# Reading the interface between a minibinder and a Nocardia DUF3558 protein

The starting design is a 70-residue minibinder that lays its first helix across the strands of its target, a DUF3558 domain-containing protein from Nocardia. A loop and a second helix add contacts alongside.

Target sequence: MTQAARPTLTDAKLQPPQQDNKYTQTTGRPKVVFDPCTWISDADIESVGFRPGSRKRGDDLIAEYTFLTCDFRTPDSAMSLGLDSGNITWEEDLQKNGRVLEPTTVNGRQAGLIRGEQGDESLCRVHLRTKVGVVFVRTHSLGLGRSQNLDPCANIMEIASVVEKSIGKEN

Starting design: DRERRDDSRAKASRLRELFWYFLQDGPVSEDTLRHALSALERALGDDGFNNRAFRIMKRELKRLLRRRRR

This is the structural model for those sequences.
């Protein structure tokens, strides 16, 4: 049986850049498939507390390795959500983060939770393993959120679950 | 303003995570370094909230670019 095509957002200003340049053509890395800025619906973003109208493509990095990016904010801007989808392998990510990564699963997908970073408790991350590499889910308590002592990790597993469903089990 | 400073903080956090792969294992393409440096320069145009950390990363990227010149 053939699965139906995955619906994605078609707004021209949201589309990812081309993943071709002289370095991507020679790296041997597969191209990034999951684009966080067009594959996750407004309804899914809203379901985890972020404002769909805040959706904004980040600064994509496209060279020997690639990260496609997307950003969202809560309605009061107390928290931001950043999504990075890349073709750094899971093993490469473990070389950097293995000492601080708490192994877990998200909807059966291999994952890891990382609380804080380098003395900064205002962010939280879930790293999801994909066939081509990784997806990073990052939450950051912003100025208002920090003044309210919001825990950036409080909802991150629910957010990651929604993101994982948009990645799809074939990726 | 507050929204711009918050954007700068979020960008700095992302750039610190993504840049580590450039610095960890030796050579990274010139295009990647130039793209990263351009992103850092755009971020430094915000207020100076994370200016010192950005300056350090900018210095390291420029050092890597110099090593690639022949």
């Amino acid at each position: 049986m053939t699965q139906a095509a995955r619906p994605t957002l078609t707004d021209a200003k949201l589309q990812p850049p081309q993943q071709d340049n002289k370095y991507t053509q020679t790296t041997g890395r597969p191209k990034v498939v999951f684009d966080p800025c067009t594959w996750i619906s407004d309804a899914d973003i809203e379901s985890v507390g972020f404002r769909p109208g805040s959706r904004k493509r980040g600064d994509d990095l496209i060279a020997e390795y690639t990260f496609l990016t997307c950003d969202f904010r809560t309605p009061d801007s107390a928290m931001s959500l950043g999504l990075d989808s890349g073709n750094i392998t899971w093993e490469e990510d473990l070389q950097k983060n293995g000492r601080v990564l708490e192994p877990t699963t998200v909807n059966g997908r291999q994952a890891g939770l990382i609380r804080g970073e380098q003395g900064d408790e205002s962010l939280c991350r879930v790293h999801l393993r994909t066939k081509v590499g990784v997806v990073f889910v990052r939450t950051h308590s912003l100025g208002l959120g920090r003044s309210q002592n919001l825990d950036p990790c409080a909802n991150i597993m629910e957010i990651a679950s929604v993101v994982e469903k948009s990645i799809g089990k074939e990726n | 303003d507050r929204e711009r400073r918050d954007d700068s903080r979020a960008k700095a956090s992302r750039l610190r995570e993504l840049f580590w792969y450039f610095l960890q294992d030796g050579p990274v393409s010139e295009d990647t370094l130039r793209h990263a440096l351009s992103a850092l320069e755009r971020a430094l145009g915000d207020d100076g909230f994370n200016n010192r950390a950005f300056r350090i990363m900018k210095r390291e990227l420029k050092r890597l670019l110099r090593r690639r010149r022949r």

Along the first helix, binder Arg14 pairs with target Asp71 and Asp84, and binder Glu17 with target Lys96 and Arg125. Binder Leu18, Tyr21 and Phe22 cover a patch that includes target Tyr65, Phe67 and Phe136.

All structures and outcomes here are computed from models of the interface, and none is measured. Each design makes substitutions in the incumbent, the best binder so far, and is compared with it.

## 1. Arg42 to Gln

What happens when Arg42, in the second helix, becomes Gln?

Prediction: The ranking is essentially unchanged, and the starting design remains the incumbent. The salt bridge to target Asp59 disappears, while binder Thr32 gains a hydrogen bond to target Glu64. The bridge appears dispensable, perhaps because binder Lys11 also pairs with that aspartate.

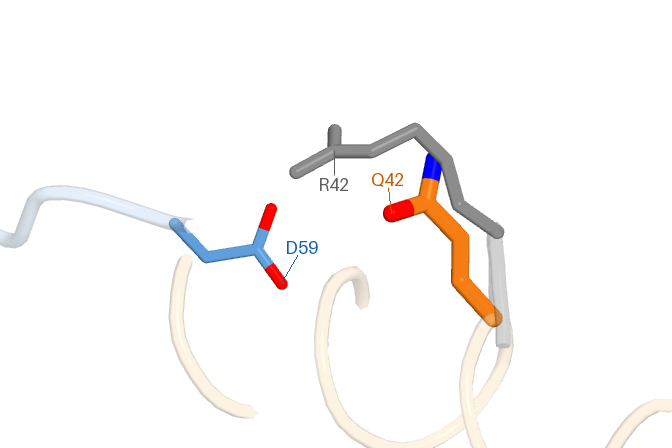
Arg42 to Gln beside target Asp59, with the old side chain gray, the new one orange and the target blue. Throughout, dashed lines are the polar contacts of just the one model drawn; the text follows the consensus of the predictions, so the two can differ.

## 2. Leu18 to Gln, Phe19 to Leu, His35 to Trp

How do Gln18 and Leu19 in the first helix fare with Trp35 in the second?

Prediction: The design ranks better and becomes the incumbent. Gln18 gives up contact with target Phe136 but keeps Phe67, reaches Leu61 and hydrogen-bonds to Asp84. Trp35 offers target Leu61 a broader ring than histidine does, and Leu19 grazes the same residue. Any of these could contribute.

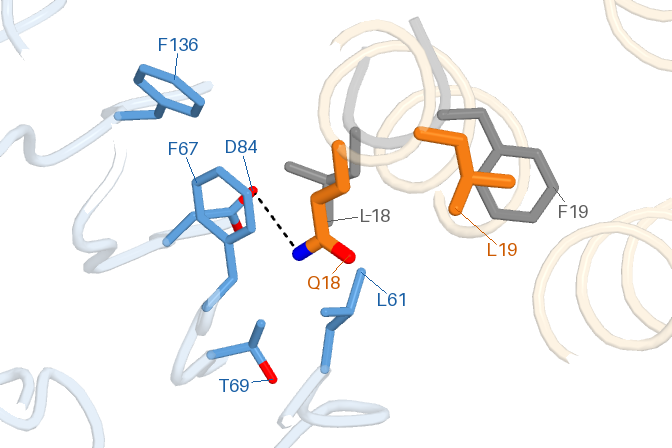
Leu18 to Gln and Phe19 to Leu, near target Leu61, Phe67 and Asp84.

## 3. Asp6 to Asn, Glu17 to Ala, Phe22 to Pro

What if the first helix takes Asn6, Ala17 and Pro22?

Prediction: The modelled interaction gets weaker. Asn6 preserves the old contacts, but Ala17 loses the salt bridges to target Lys96 and Arg125. Pro22 keeps target Tyr65 and loses Leu61. Lost charge pairing and proline's poor fit in helices are both plausible causes.

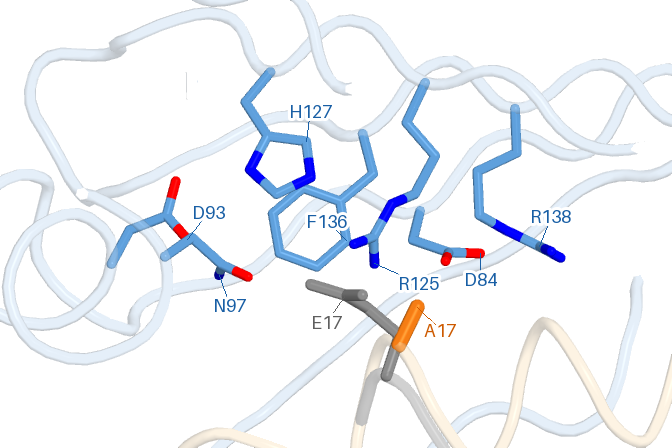
Glu17 to Ala, near target Asn97, Arg125 and Phe136.

## 4. Ala10 to Val

Does changing Ala10 to Val, in the first helix, matter?

Prediction: The substitution is expected to enhance affinity and is carried forward. Alanine only brushes target Ser80 and His140, whereas valine rests against His140, probably filling spare room. Binder Ser13 also gains hydrogen bonding to target Arg138, and binder Glu17 a salt bridge to it.

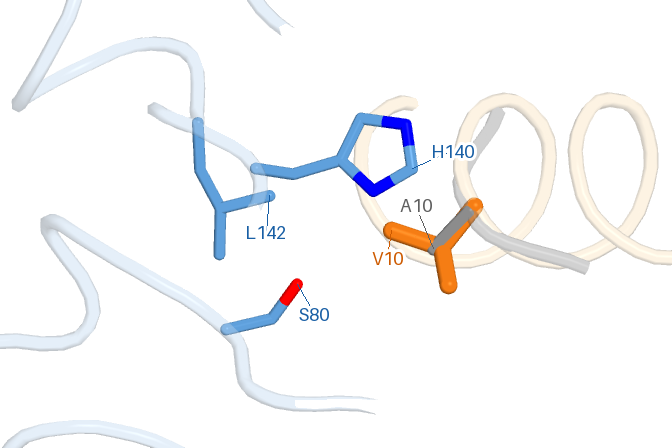
Ala10 to Val, near target Ser80, His140 and Leu142.

## 5. Glu3 to Asp, Ser13 to His, Thr32 to Arg

What follows from combining Asp3, His13 and Arg32?

Prediction: This design ranks worse. Asp3 gains a salt bridge to target Arg73, but His13 trades hydrogen bonds with target Glu117 and Arg138 for one with Asp120. In the second helix, Arg32 loses threonine's hydrogen bond to target Glu64. Small hydroxyl side chains may suit these sites better.

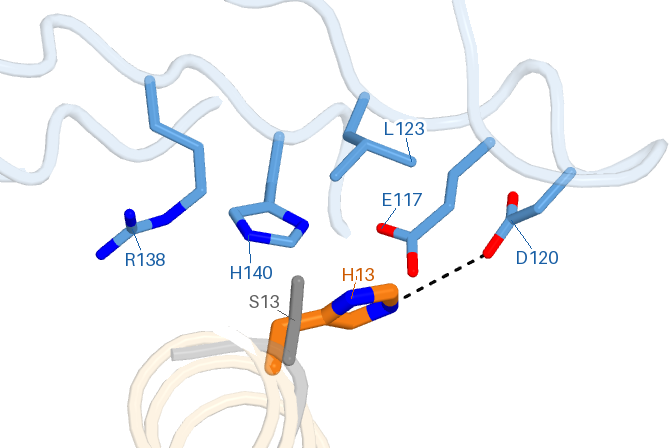
Ser13 to His, near target Glu117, Asp120 and Arg138.

## 6. Arg2 to Pro, Glu17 to Arg, Asp31 to Leu

How does the complex respond to Pro2, Arg17 and Leu31?

Prediction: Together they are predicted to destabilize it severely. Arg17 loses the salt bridges to target Arg125 and Arg138 and puts positive charge beside the former, a likely penalty. Leu31 still touches target Tyr23 but forfeits the hydrogen bond to it and the salt bridge to target Lys22. Position 2 has little contact to lose.

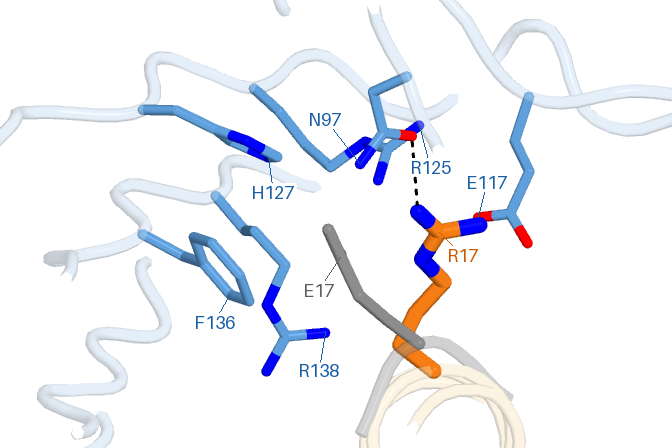
Glu17 to Arg, near target Asn97, Arg125 and Arg138.

## 7. Asp6 to Arg

What does reversing one charge, Asp6 to Arg, do early in the first helix?

Prediction: The result is expected to be a far weaker binder. Aspartate lies against target Leu142 and hydrogen-bonds to the Gly143 backbone, while arginine merely skims Leu142. Binder Glu17 also loses its bridge to target Arg138. A long, positive side chain may fit poorly here, with target Arg146 nearby.

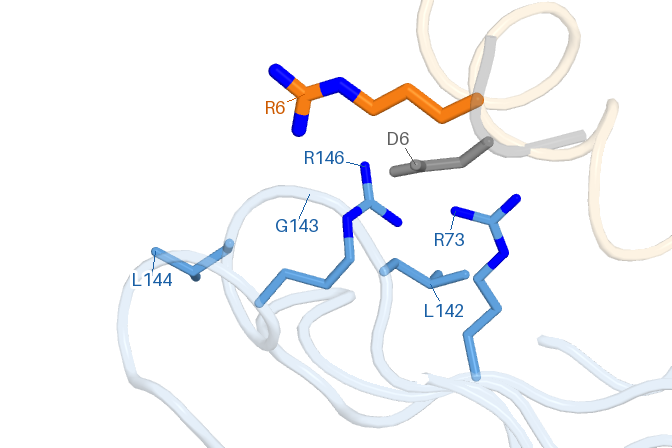
Asp6 to Arg, near target Leu142, Gly143 and Arg146.

## 8. Arg16 to Tyr, Gln18 to Leu, Phe22 to Tyr

What if positions 16 and 22 become Tyr while 18 returns to Leu?

Prediction: The modelled interaction gets stronger, making this the incumbent. Tyr16 gives up a salt bridge to target Glu117 but stays against it and hydrogen-bonds to Gln118. Leu18 exchanges its hydrogen bond to target Asp84 for contact with that residue and Phe136. Tyr22 leaves target Leu61, keeps Tyr65 and hydrogen-bonds to Glu64. Their separate contributions are unresolved.

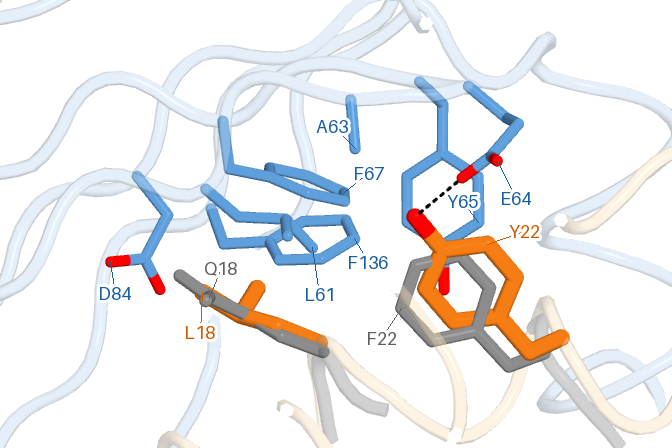
Gln18 to Leu and Phe22 to Tyr, near target Glu64, Tyr65 and Phe136.

## 9. Lys11 to Arg, Leu18 to Asn, Ala39 to Gln

Where does a design with Arg11, Asn18 and Gln39 rank?

Prediction: It ranks worse than the incumbent. Arg11 loses lysine's salt bridge to target Asp59, which Gln39 hardly reaches. Asn18 hydrogen-bonds to target Asp84 but loses Phe136. Gln18 makes a similar trade in design 2, which ranks better, so polarity at 18 cannot simply be blamed.

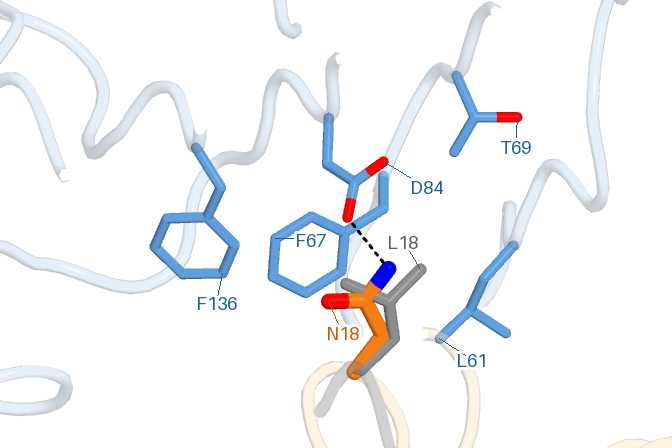
Leu18 to Asn, near target Phe67, Asp84 and Phe136.

## 10. Thr32 to Asn

What comes of swapping one small polar residue for another, Thr32 to Asn?

Prediction: Affinity is expected to fall sharply. Asn32 keeps the hydrogen bond to target Glu64 and adds contact with Tyr23, while neighbouring binder Asp31 loses its salt bridge to target Lys22. These modest changes do not readily explain so large a drop.

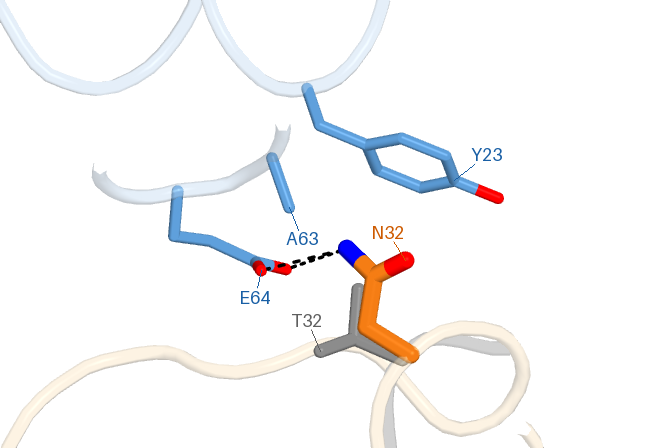
Thr32 to Asn, near target Tyr23, Ala63 and Glu64.

## 11. Leu18 to Asn, Tyr21 to Phe, Thr32 to Asn

How does Phe21 fare alongside Asn18 and Asn32?

Prediction: The design ranks far worse. Without its hydroxyl, residue 21 cannot hydrogen-bond to target Asp93, and both it and Asn18 lose touch with target Phe136. Since Asn32 is very costly alone, the share due to Phe21 is unclear.

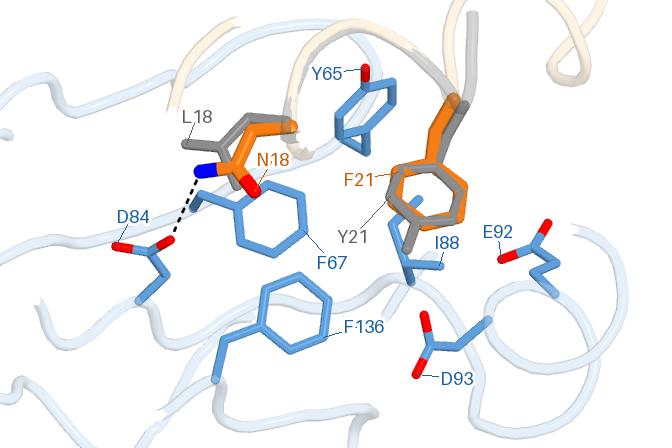
Tyr21 to Phe and Leu18 to Asn, near target Asp84, Asp93 and Phe136.

## 12. Trp20 to Ser, Tyr21 to Phe, Thr32 to Asn

And if Ser20 accompanies Phe21 and Asn32?

Prediction: A weaker binder is expected. Ser20 replaces tryptophan's contact against target Lys96 with a hydrogen bond, and Phe21 again lacks the bond to target Asp93. The penalty is smaller than for Asn32 alone, possibly because binder Asp31 keeps its salt bridge here.

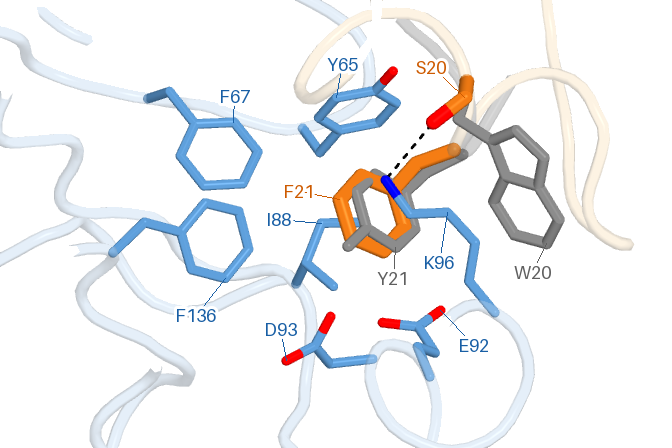
Tyr21 to Phe and Trp20 to Ser, near target Asp93 and Lys96.

## 13. Leu15 to Tyr, Leu18 to Asn, Tyr21 to Phe

What do Tyr15, Asn18 and Phe21 do together in the first helix?

Prediction: The modelled interaction becomes much weaker. Tyr15 brings a previously unengaged position into a hydrogen bond with target Asp59. However, Asn18 loses target Phe136 and its backbone hydrogen bond to Tyr65, and Phe21 loses the bond to target Asp93. With binder Thr32 intact, suspicion falls on positions 18 and 21, though Tyr15 may contribute.

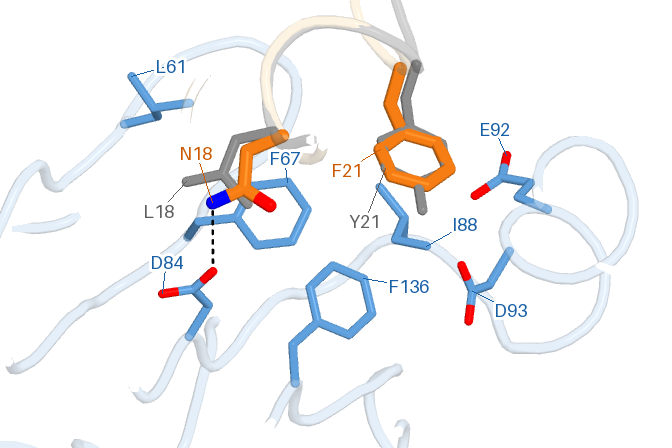
Tyr21 to Phe and Leu18 to Asn, near target Phe67, Asp93 and Phe136.

## 14. Asp25 to Asn

What is the effect of neutralizing a loop residue, Asp25 to Asn?

Prediction: The substitution is expected to reduce affinity. Neither side chain holds a lasting contact with the target, yet binder Leu18 and Tyr22 lose their backbone hydrogen bonds to target Tyr65, and Tyr22 its bond to target Glu64. The effect seems indirect, perhaps through the loop's shape.

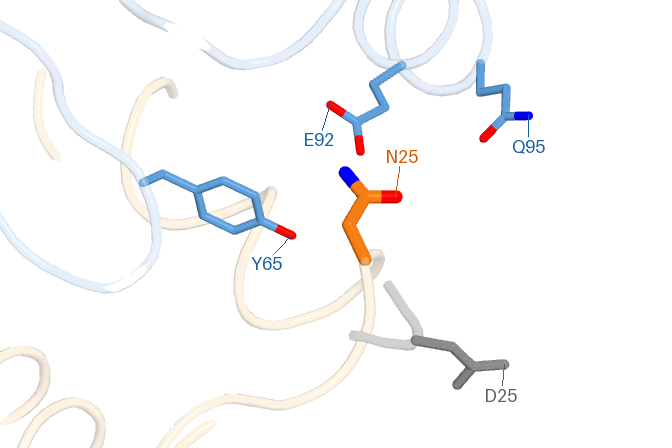
Asp25 to Asn, with target Tyr65, Glu92 and Gln95.

## 15. Arg2 to Lys, Glu17 to Arg, Tyr21 to Phe

How does a binder carrying Lys2, Arg17 and Phe21 compare?

Prediction: It ranks far below the incumbent. Arg17 finds a salt bridge with target Glu117 but loses those with Lys96, Arg125 and Arg138. Phe21 retains only target Lys96 from tyrosine's broad footprint, and Lys2 loses target Gly143. As in design 6, repulsion from target Arg125 is a plausible factor.

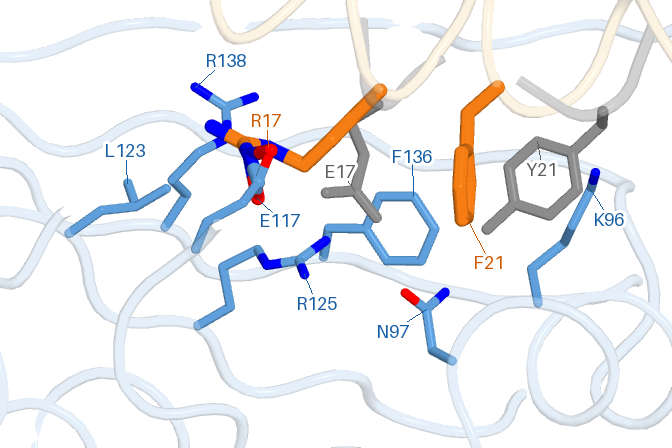
Glu17 to Arg and Tyr21 to Phe, near target Lys96, Glu117 and Arg125.

## 16. Arg14 to Met, Leu19 to Met, Ser29 to Ile

What happens with Met14 and Met19 in the first helix and Ile29 in the loop?

Prediction: The complex is predicted to be greatly destabilized. Met14 touches target Arg138 but cannot replace arginine's salt bridges to target Asp71 and Asp84, or its hydrogen bond to the Cys70 backbone. Ile29 loses hydrogen bonding to target Glu64, while position 19 sheds only a faint contact. The lost polar interactions probably dominate.

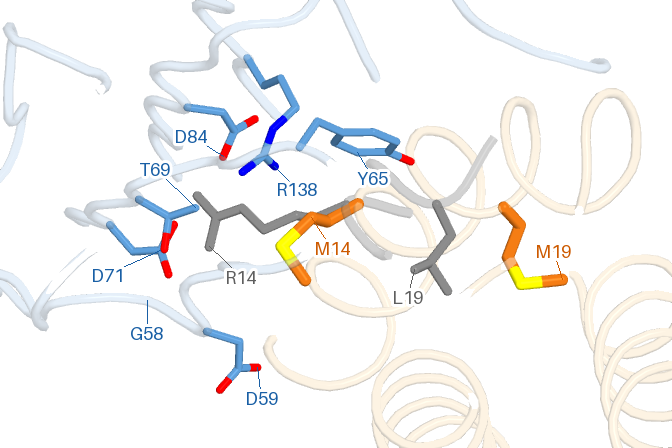
Arg14 to Met and Leu19 to Met, near target Asp71, Asp84 and Arg138.

## What this target wants from a binder

Design 8 is the best overall and ranks far better than the start. It carries Ala10 to Val, Arg16 to Tyr, Phe19 to Leu, Phe22 to Tyr and His35 to Trp.

Final design: DRERRDDSRVKASRLYELLWYYLQDGPVSEDTLRWALSALERALGDDGFNNRAFRIMKRELKRLLRRRRR

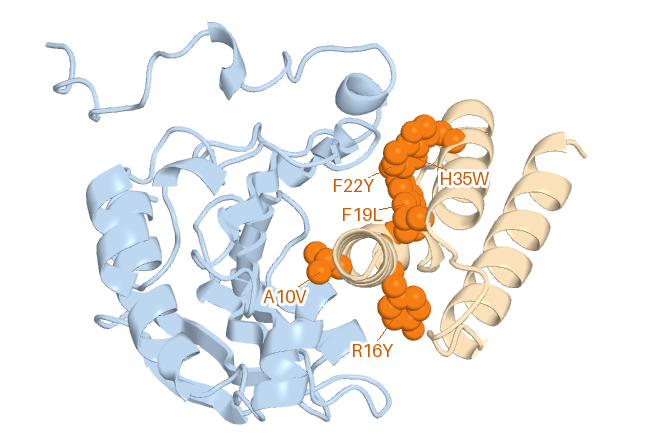
The final complex, with the target pale blue, the binder pale orange and side chains that differ from the start as orange spheres.

The predictions favor a first helix that complements the target's charges: Arg14 facing target Asp71 and Asp84, and Glu17 facing target Lys96, Arg125 and Arg138. Over the aromatic patch they favor nonpolar Leu18 with Tyr21 and Tyr22, whose hydroxyls can reach target Asp93 and Glu64. Small, polar Ser13 and Ser29 and aromatic Tyr16 and Trp35 support this core. All these preferences are inferred from grouped substitutions.

Single substitutions give firmer support for Val10 against target His140, Asp6 beside the target Gly143 backbone, Thr32 by target Glu64, and Asp25 in the binder's loop. Binder Arg42 appears replaceable.

The predictions disfavor Arg6, Asn25 and Asn32 individually, along with every combination containing Met14, Ala17, Arg17, Asn18 or Phe21. Even conservative substitutions can be costly, and a new contact has to be weighed against those lost elsewhere.